This notebook followed a 72-residue minibinder designed against phage N-6-adenine-methyltransferase, a bacterial sequence from a family of enzymes that methylate adenine in DNA.

Target sequence: MRENDEWYTPKEIIQSLGEFDLDPATSLIAYEQNKSAKRYFTAENDGLLQEWHGRVWLNPPYPNPLIQQFLRKMAEHNNGIALVFAKIEAKWFHDIVLKCATAVKFLYNRVRFYKPDGTQGLQPRNGSMLIAYGRDNAEMLMNNALKGKFLFLN

Starting binder sequence: DEEEEKRKEYLKEFRKALEEAEANAPPGETPIILSDLDDNGNAKFVTVFAPKGDDDFLYAIILIFLFFDDDD

The predicted pose of the binder on its target:
Amino acid sequence: MRENDEWYTPKEIIQSLGEFDLDPATSLIAYEQNKSAKRYFTAENDGLLQEWHGRVWLNPPYPNPLIQQFLRKMAEHNNGIALVFAKIEAKWFHDIVLKCATAVKFLYNRVRFYKPDGTQGLQPRNGSMLIAYGRDNAEMLMNNALKGKFLFLN
Amino acid sequence: DEEEEKRKEYLKEFRKALEEAEANAPPGETPIILSDLDDNGNAKFVTVFAPKGDDDFLYAIILIFLFFDDDD
């Protein structure tokens, strides 16, 4: 089985946050299932090398240095929402999220990602958080249907 | 519907809390606004002022908020 980069976020999570213009880090299989945004990049395009426009949905690849690079580019873009595991001890949380994010929401329920075959994976060992960049995205995050602890930071 | 009206009310309350927090922030400090749901499903907004750029203070607030409920 290939790595988790082809697993995909349940579309209900994305839909709770409105419409997105760009998903810079998805796969064709994931995009066909959750239709995360109007436009997308995959690993073959390398979203880090592309220009980002509009409201961005980001579920980045987790290995370093990729997760740091995507989160830094999202922070510079400053218009979107990212979904990551709630690893608050990680260096990228301290170096990027705390410094740059407008708001965060730590979800009460763990996210069960879907496998490429359309079946739902097991409950993960980690909780998840949503990170909002930009005031409008922070407001949508505060008010979306997903339950969690919300903090406005910047 | 009922849920939609409740969300509009929460957004209005959040905007008011943020506007008031920004207006009242001491020099060199920035507001952090915490929100969790009460027993009736209503959001409660709590404002904490943090020194700008003090990531250690911000991290401590996050730890307290995540791991220390009002019962402890």

The starting design sat on the target with two helices and a strand. On helix 1, the binder's Leu11, Phe14 and Arg15 met the target's Glu139, with Met142, Phe150 and Phe152 close by. Strand 1 of the binder paired backbone to backbone with the target's Phe150 and Phe152, through Ser35 and Ile33. On helix 2, Tyr59, Ile62, Phe65 and Leu66 covered the target's Ile88, Phe93, Phe106 and Lys149. Structures and outcomes alike were computed, and no experiment has yet checked any of them. A substitution was carried forward only if the prediction favored it; otherwise the next step returned to the best design so far.

Step 1. When Ser35→Ala was introduced into the best design so far, predicted binding to the target held steady. Ser35 sat mid-strand, pairing through its backbone with the target's Phe150 and resting against that ring. Ala35 kept both contacts. The serine hydroxyl had made no listed contact of its own, which probably explains why losing it cost little.

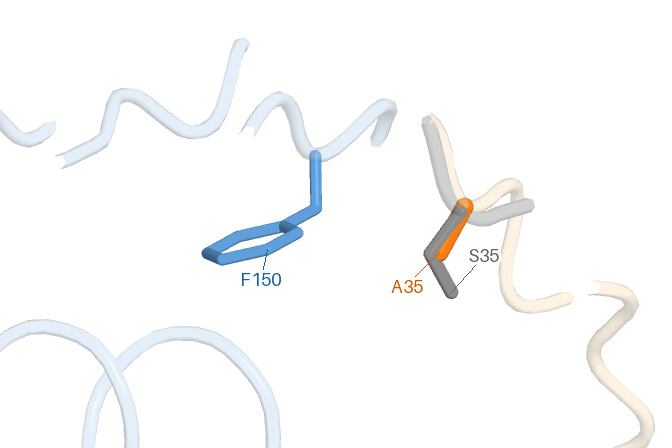
Ser35→Ala beside the target's Phe150, with the old side chain in gray, the new one in orange and the target in blue. Here and below, any dashes link polar atoms that lie close in one sampled model; the description keeps to bonds found in a majority of the models.

Step 2. If Leu18→Gln + Asp69→Lys went ahead, the best design so far was predicted to be by far the better binder of the target. On helix 1, Leu18 had packed against the target's Arg135 and Phe152; Gln18 made only slight contact with either. In the tail loop, Asp69 had formed a salt bridge with the target's Lys149, and Lys69 held no steady contact. The binder's Glu22 also lost its salt bridge with Arg135. A polar side chain in a greasy spot and a like charge near Lys149 both plausibly hurt, but the pair could not be separated.

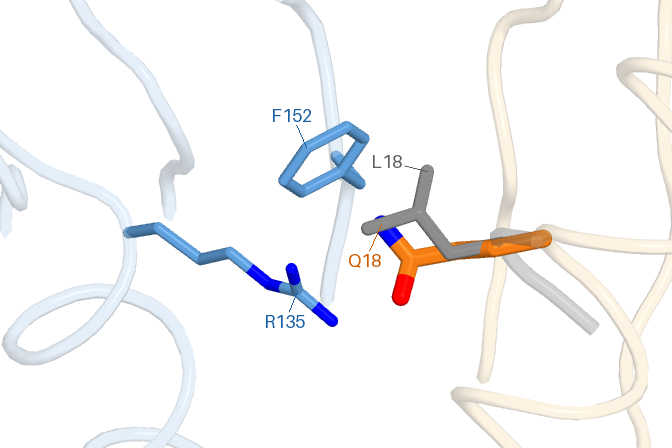
Leu18→Gln near the target's Arg135 and Phe152.

Step 3. Assessed Arg7→Lys; the binder was predicted to perform like the best design so far. Near the start of helix 1, Arg7 had packed on the target's Asn143 and hydrogen-bonded to it through its own backbone. Lys7 did the same. Both side chains are long and positively charged, so the exchange was probably a mild one.

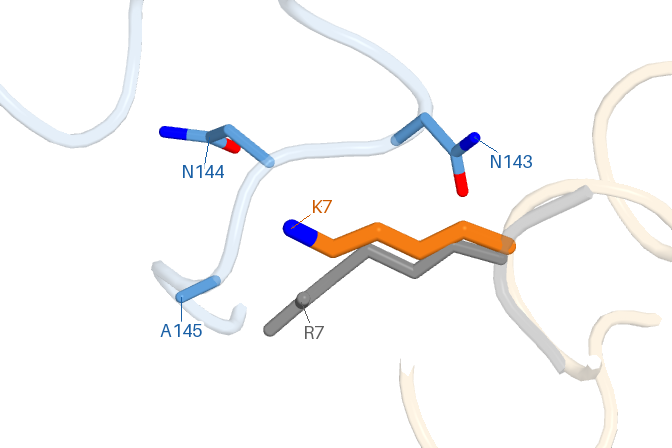
Arg7→Lys near the target's Asn143, Asn144 and Ala145.

Step 4. When Phe65→Tyr was introduced into the best design so far, predicted binding held steady. Phe65, on helix 2, had packed on the target's Lys149 and Leu151, with a backbone hydrogen bond to Lys149. Tyr65 kept all of this and added a side-chain hydrogen bond to the backbone of Phe150. Elsewhere, the binder's Asp36 lost its hydrogen bond to the target's Tyr108, which may have offset the gain.

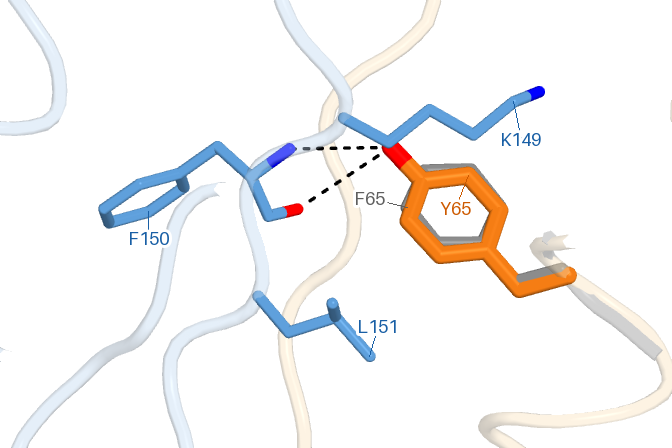
Phe65→Tyr near the target's Lys149, Phe150 and Leu151.

Step 5. If Leu66→Glu + Asp69→Trp went ahead, the best design so far was predicted to be the better binder of the target. Leu66, on helix 2, had packed on the target's Phe106 and Lys149; Glu66 kept only Phe106. Trp69 gave up the salt bridge with Lys149 and hardly met that residue. A charged side chain is a poor partner for a phenylalanine ring, which may be part of the cause, though the two substitutions were not tested apart.

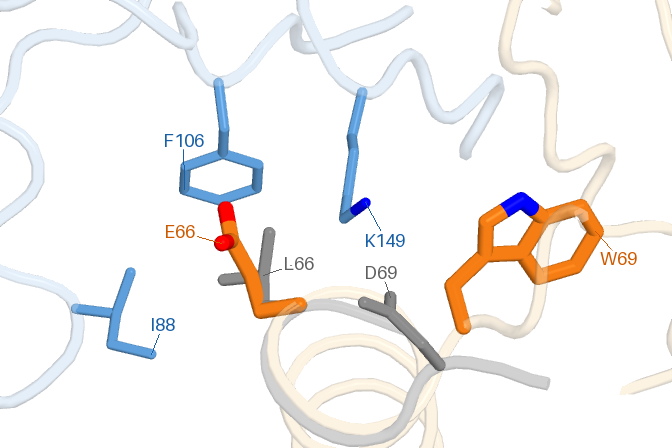
Leu66→Glu and Asp69→Trp near the target's Ile88, Phe106 and Lys149.

Step 6. Assessed Tyr10→Arg; the binder was predicted to outperform the best design so far, and the substitution was carried forward. Tyr10, on helix 1, had made only glancing contact with the target's Met142 and Asn143. Arg10 hydrogen-bonded to Asn143 and packed on it. A long, polar side chain probably suited this polar neighbor better than the tyrosine ring did. The gain came even though Phe65 lost its backbone hydrogen bond to Lys149.

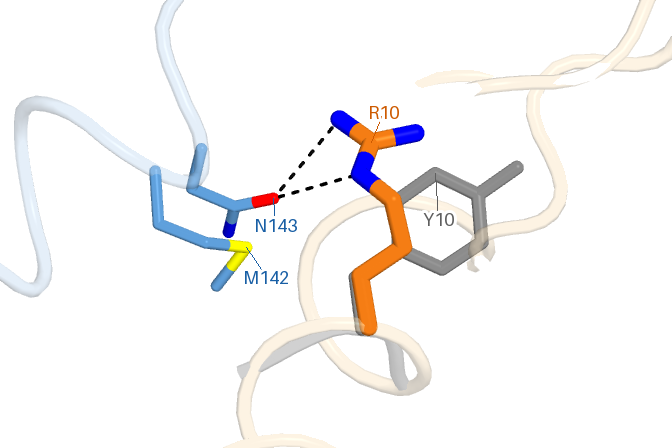
Tyr10→Arg near the target's Met142 and Asn143.

Step 7. When Phe65→Leu + Leu66→Ser was introduced into the best design so far, predicted binding declined. Leu65 still packed on the target's Lys149 and Leu151 and also reached Phe106, but Ser66 lost all steady contact. Packing by the binder's Ile32, Ser35 and Leu58 also fell away. Serine is small and polar, so it likely left the space beside Phe106 poorly filled; how much the change at 65 added is unknown.

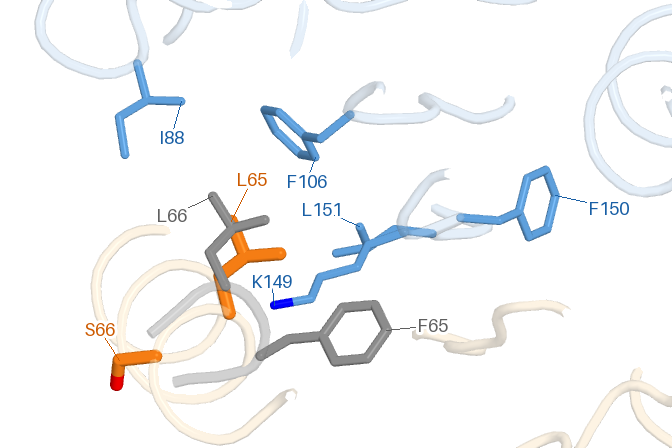
Phe65→Leu and Leu66→Ser near the target's Ile88, Phe106, Lys149, Phe150 and Leu151.

Step 8. If Ile33→Tyr went ahead, the best design so far was predicted to be by far the better binder of the target. Ile33, on strand 1, paired through its backbone with the target's Phe152. Tyr33 kept that pairing and even packed on Phe150, while the binder's Leu18 and Phe45 lost packing on Arg135 and Met142. These modest shifts don't account for so large a drop; the bulk of the tyrosine may be at fault.

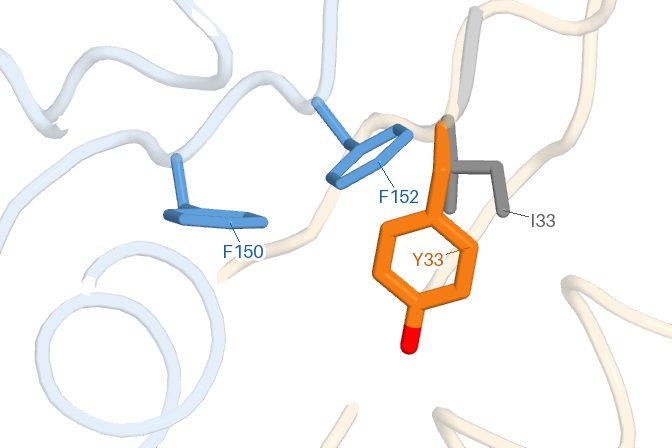
Ile33→Tyr near the target's Phe150 and Phe152.

Step 9. Assessed Leu63→Lys; the binder was predicted to perform like the best design so far. Leu63, on helix 2, had only a slight brush with the target's Ile88, and so did Lys63. Nearby, the binder's Tyr59 lost its hydrogen bond to the backbone of Ile88, with no visible penalty. A side chain that contributes little can probably be exchanged cheaply.

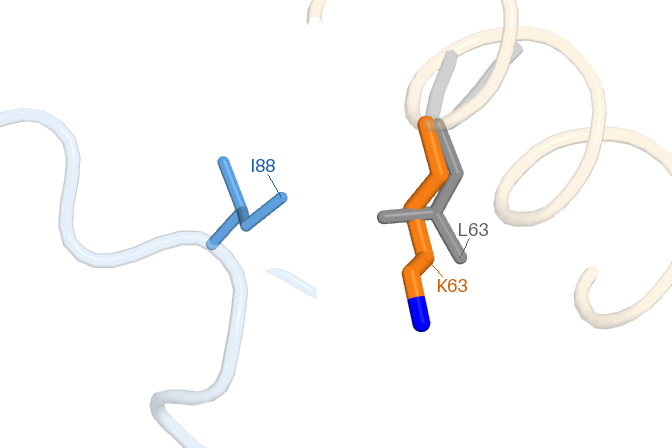
Leu63→Lys near the target's Ile88.

Step 10. When Arg7→Ser + Leu37→Glu was introduced into the best design so far, predicted binding held steady. Ser7 kept the backbone hydrogen bond to the target's Asn143 and added one from its side chain, in place of the arginine's packing. On strand 1, Leu37 had touched nothing steadily, whereas Glu37 formed a salt bridge with the target's Lys147. Against that, Arg10 lost its packing on Asn143 and Asp36 its packing on Tyr108, so gains and losses may have canceled.

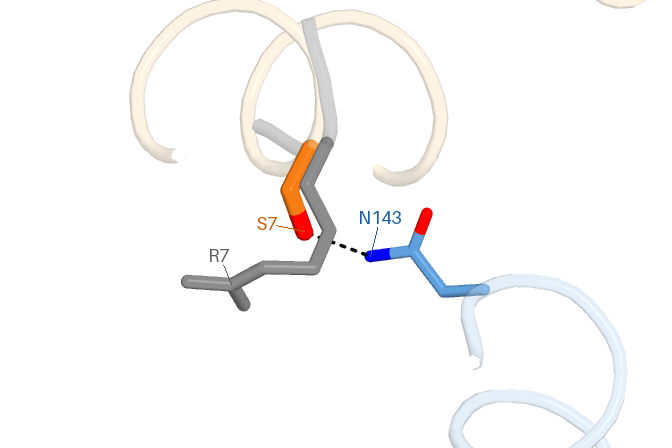
Arg7→Ser near the target's Asn143.

Step 11. If Ile33→Arg + Ser35→Gly went ahead, the best design so far was predicted to be by far the better binder of the target. Both positions lie on strand 1, where their backbones paired with the target's Phe152 and Phe150. The new complex was not predicted with enough confidence to read its contacts. Since Ser35→Ala had been tolerated, a side chain at 35 can be small, but whether the charge at 33 or the flexible glycine did the harm remains open.

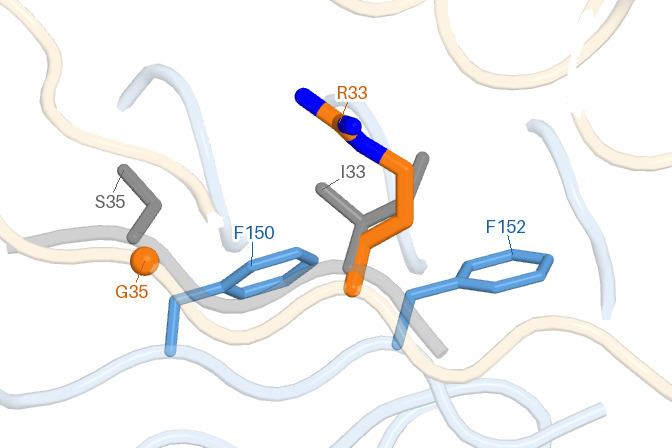
Ile33→Arg and Ser35→Gly near the target's Phe150 and Phe152.

Step 12. Assessed Leu11→Tyr + Leu63→Ala; the binder was predicted to underperform the best design so far. Leu11, on helix 1, had packed on the target's Glu139; Tyr11 did too, and added Asn143. Ala63 lost the slight touch on Ile88, and Tyr59 again lost its hydrogen bond there. The contacts give no clear reason for the decline. Position 63 had accepted lysine, which casts some suspicion on Tyr11, but nothing isolates it.

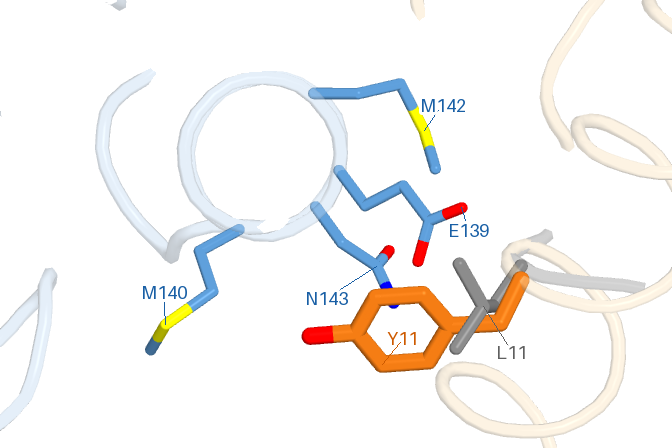
Leu11→Tyr near the target's Glu139, Met140, Met142 and Asn143.

Step 13. When Phe14→Trp was introduced into the best design so far, predicted binding held steady. Phe14, on helix 1, packed on the target's Glu139, Met142, Phe150 and Phe152, and Trp14 packed on the same four. Both are large and aromatic, which probably explains the even result.

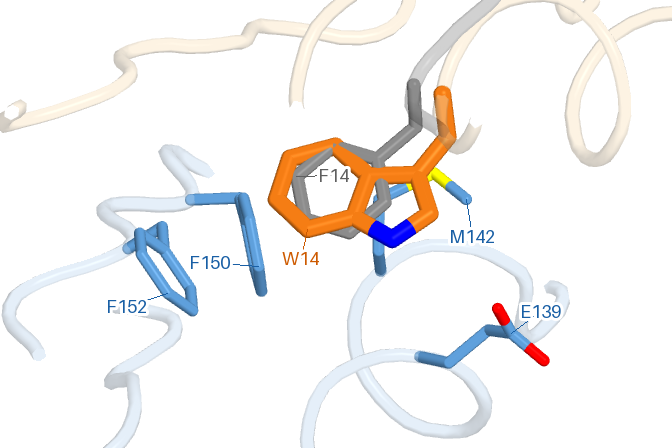
Phe14→Trp near the target's Glu139, Met142, Phe150 and Phe152.

Step 14. If Arg15→Glu + Ile33→Val went ahead, the best design so far was predicted to be the better binder of the target. Arg15, on helix 1, had a salt bridge with the target's Glu139; Glu15 set two negative charges near each other. Val33 kept the backbone pairing with Phe152. Glu22 also lost its salt bridge with Arg135. The charge reversal is the likelier cause, though valine was not tried alone.

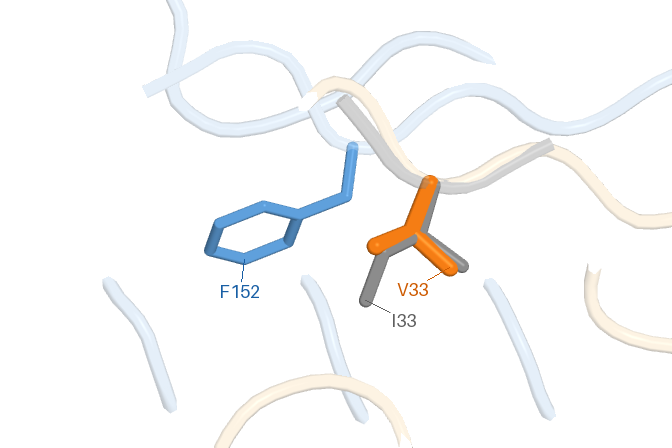
Ile33→Val near the target's Phe152.

Step 15. Assessed Asp36→Glu + Leu37→Gln; the binder was predicted to outperform the best design so far, and both substitutions were carried forward. On strand 1, Glu36 kept the hydrogen bond to the target's Tyr108 and packed on Lys149, replacing the aspartate's salt bridge there. Gln37 hydrogen-bonded to Lys147 and packed on it, where Leu37 had held nothing. Phe65 and Leu66 also gained backbone hydrogen bonds to Lys149. Polar side chains plausibly suit this lysine-lined edge, but credit cannot be divided between the two.

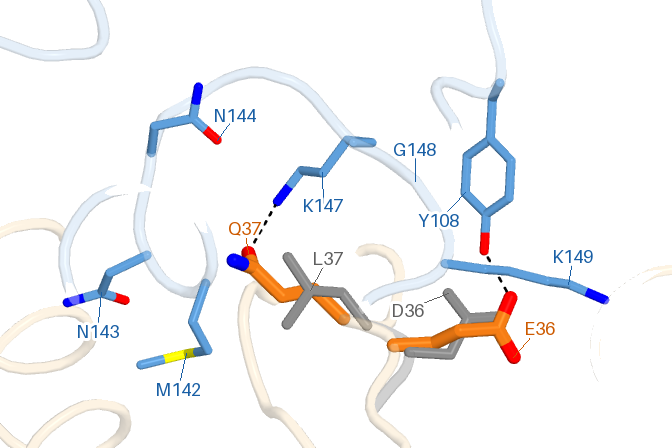
Asp36→Glu and Leu37→Gln near the target's Tyr108, Met142, Asn143, Asn144, Lys147, Gly148 and Lys149.

Step 16. When Arg10→Glu + Leu66→Phe was introduced into the best design so far, predicted binding declined sharply. Glu10 lost the hydrogen bond to the target's Asn143 and made only slight contact. Phe66 packed more widely, on Phe106, Lys149, Phe150 and Leu151, while Phe65 lost its packing on Lys149 and Leu151. The larger ring may have displaced its neighbor, but either substitution could have driven the fall.

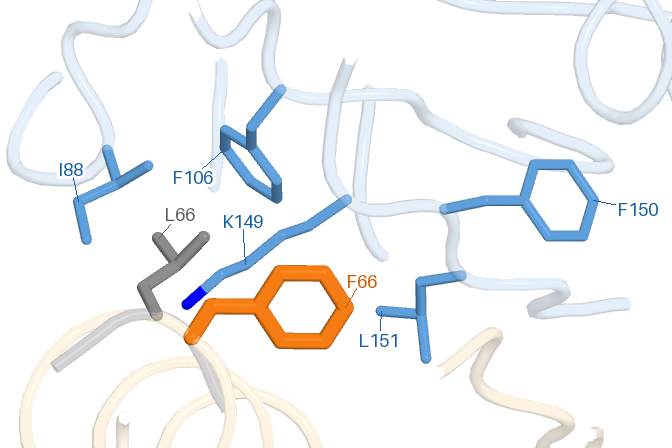
Leu66→Phe near the target's Ile88, Phe106, Lys149, Phe150 and Leu151.

Step 17. If Glu36→Leu went ahead, the best design so far was predicted to be the better binder of the target. Glu36 had hydrogen-bonded to the target's Tyr108 and packed on Lys149; Leu36 held neither. Leucine can't form a side-chain hydrogen bond or offer a charge to lysine, which likely explains the loss.

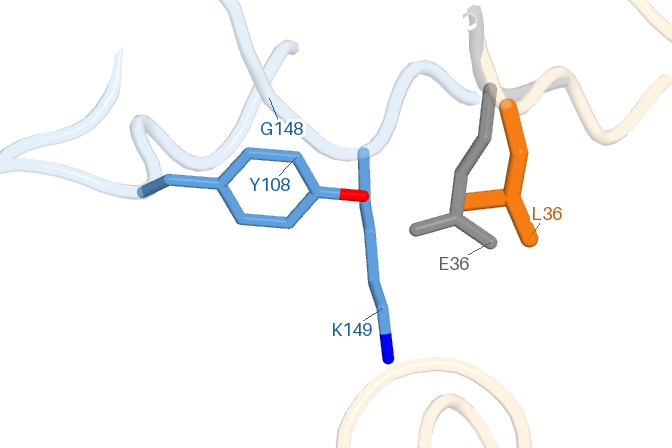
Glu36→Leu near the target's Tyr108, Gly148 and Lys149.

Step 18. Assessed Asp55→Trp; the binder was predicted to perform like the best design so far. Asp55, on helix 2, had a salt bridge with the target's Lys99. Trp55 instead packed on Lys99 and Leu98. One kind of contact seems to have made up for the other.

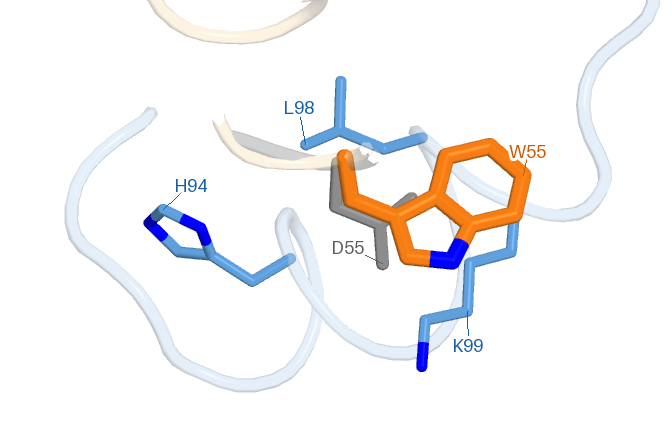
Asp55→Trp near the target's His94, Leu98 and Lys99.

Step 19. When Pro27→Lys was introduced into the best design so far, predicted binding held steady. This loop residue touched nothing on the target before or after, so little change was to be expected.

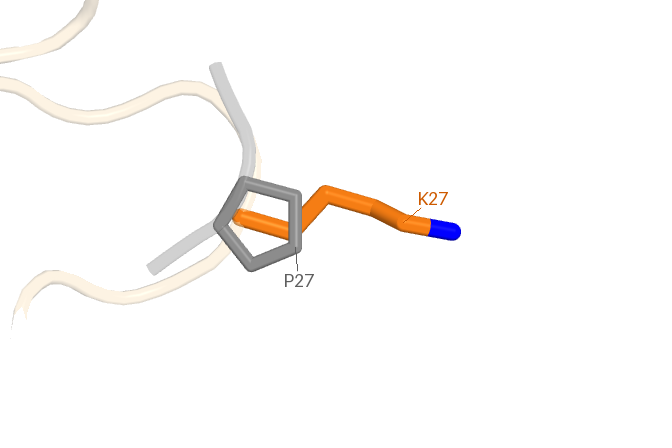
Pro27→Lys, in a loop with no target residue close enough to draw.

The overall best was therefore the design from step 15, carrying Tyr10→Arg, Asp36→Glu and Leu37→Gln, and it was predicted to bind better than the start.

Final binder sequence: DEEEEKRKERLKEFRKALEEAEANAPPGETPIILSEQDDNGNAKFVTVFAPKGDDDFLYAIILIFLFFDDDD

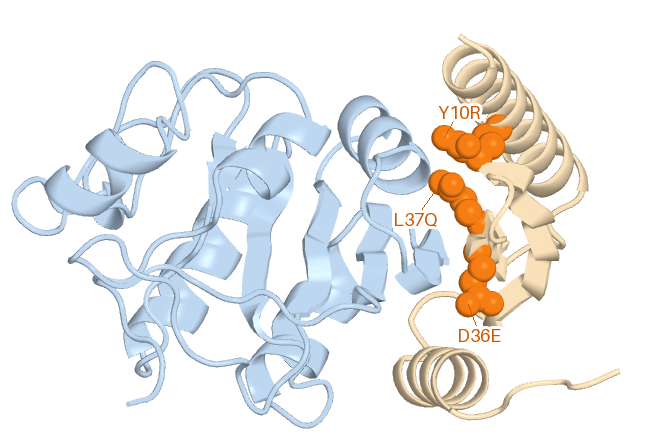
The whole final complex, with the target in pale blue, the binder in pale orange and the side chains that differ from the start as orange spheres.

Taken together, the predictions favor a binder that fills the target's greasy patches and answers its charges around them. Position 14 needs a large aromatic side chain against Met142, Phe150 and Phe152; phenylalanine and tryptophan served equally. Position 65 accepted phenylalanine or tyrosine. Leucine is the safest choice at 66, since glutamate, serine and phenylalanine all came in weaker designs, though always with a partner substitution. Leucine also looks preferable at 18 and 11, with the same doubt. On strand 1, isoleucine is favored at 33: tyrosine alone was strongly disfavored, and arginine came in a design that fared as badly. Position 35 tolerated alanine, while glycine remains suspect.

For the polar rim, the predictions favor arginine at 10 to reach Asn143, an acid at 36 for Tyr108 and Lys149, and a polar side chain such as glutamine at 37 for Lys147. Arginine at 15 facing Glu139 is best kept. What to avoid is leucine at 36 and, less certainly, a negative charge near Glu139 or a positive one near Lys149. Positions 27 and 63 accepted lysine and 55 accepted tryptophan without predicted loss, so they offer room for other needs.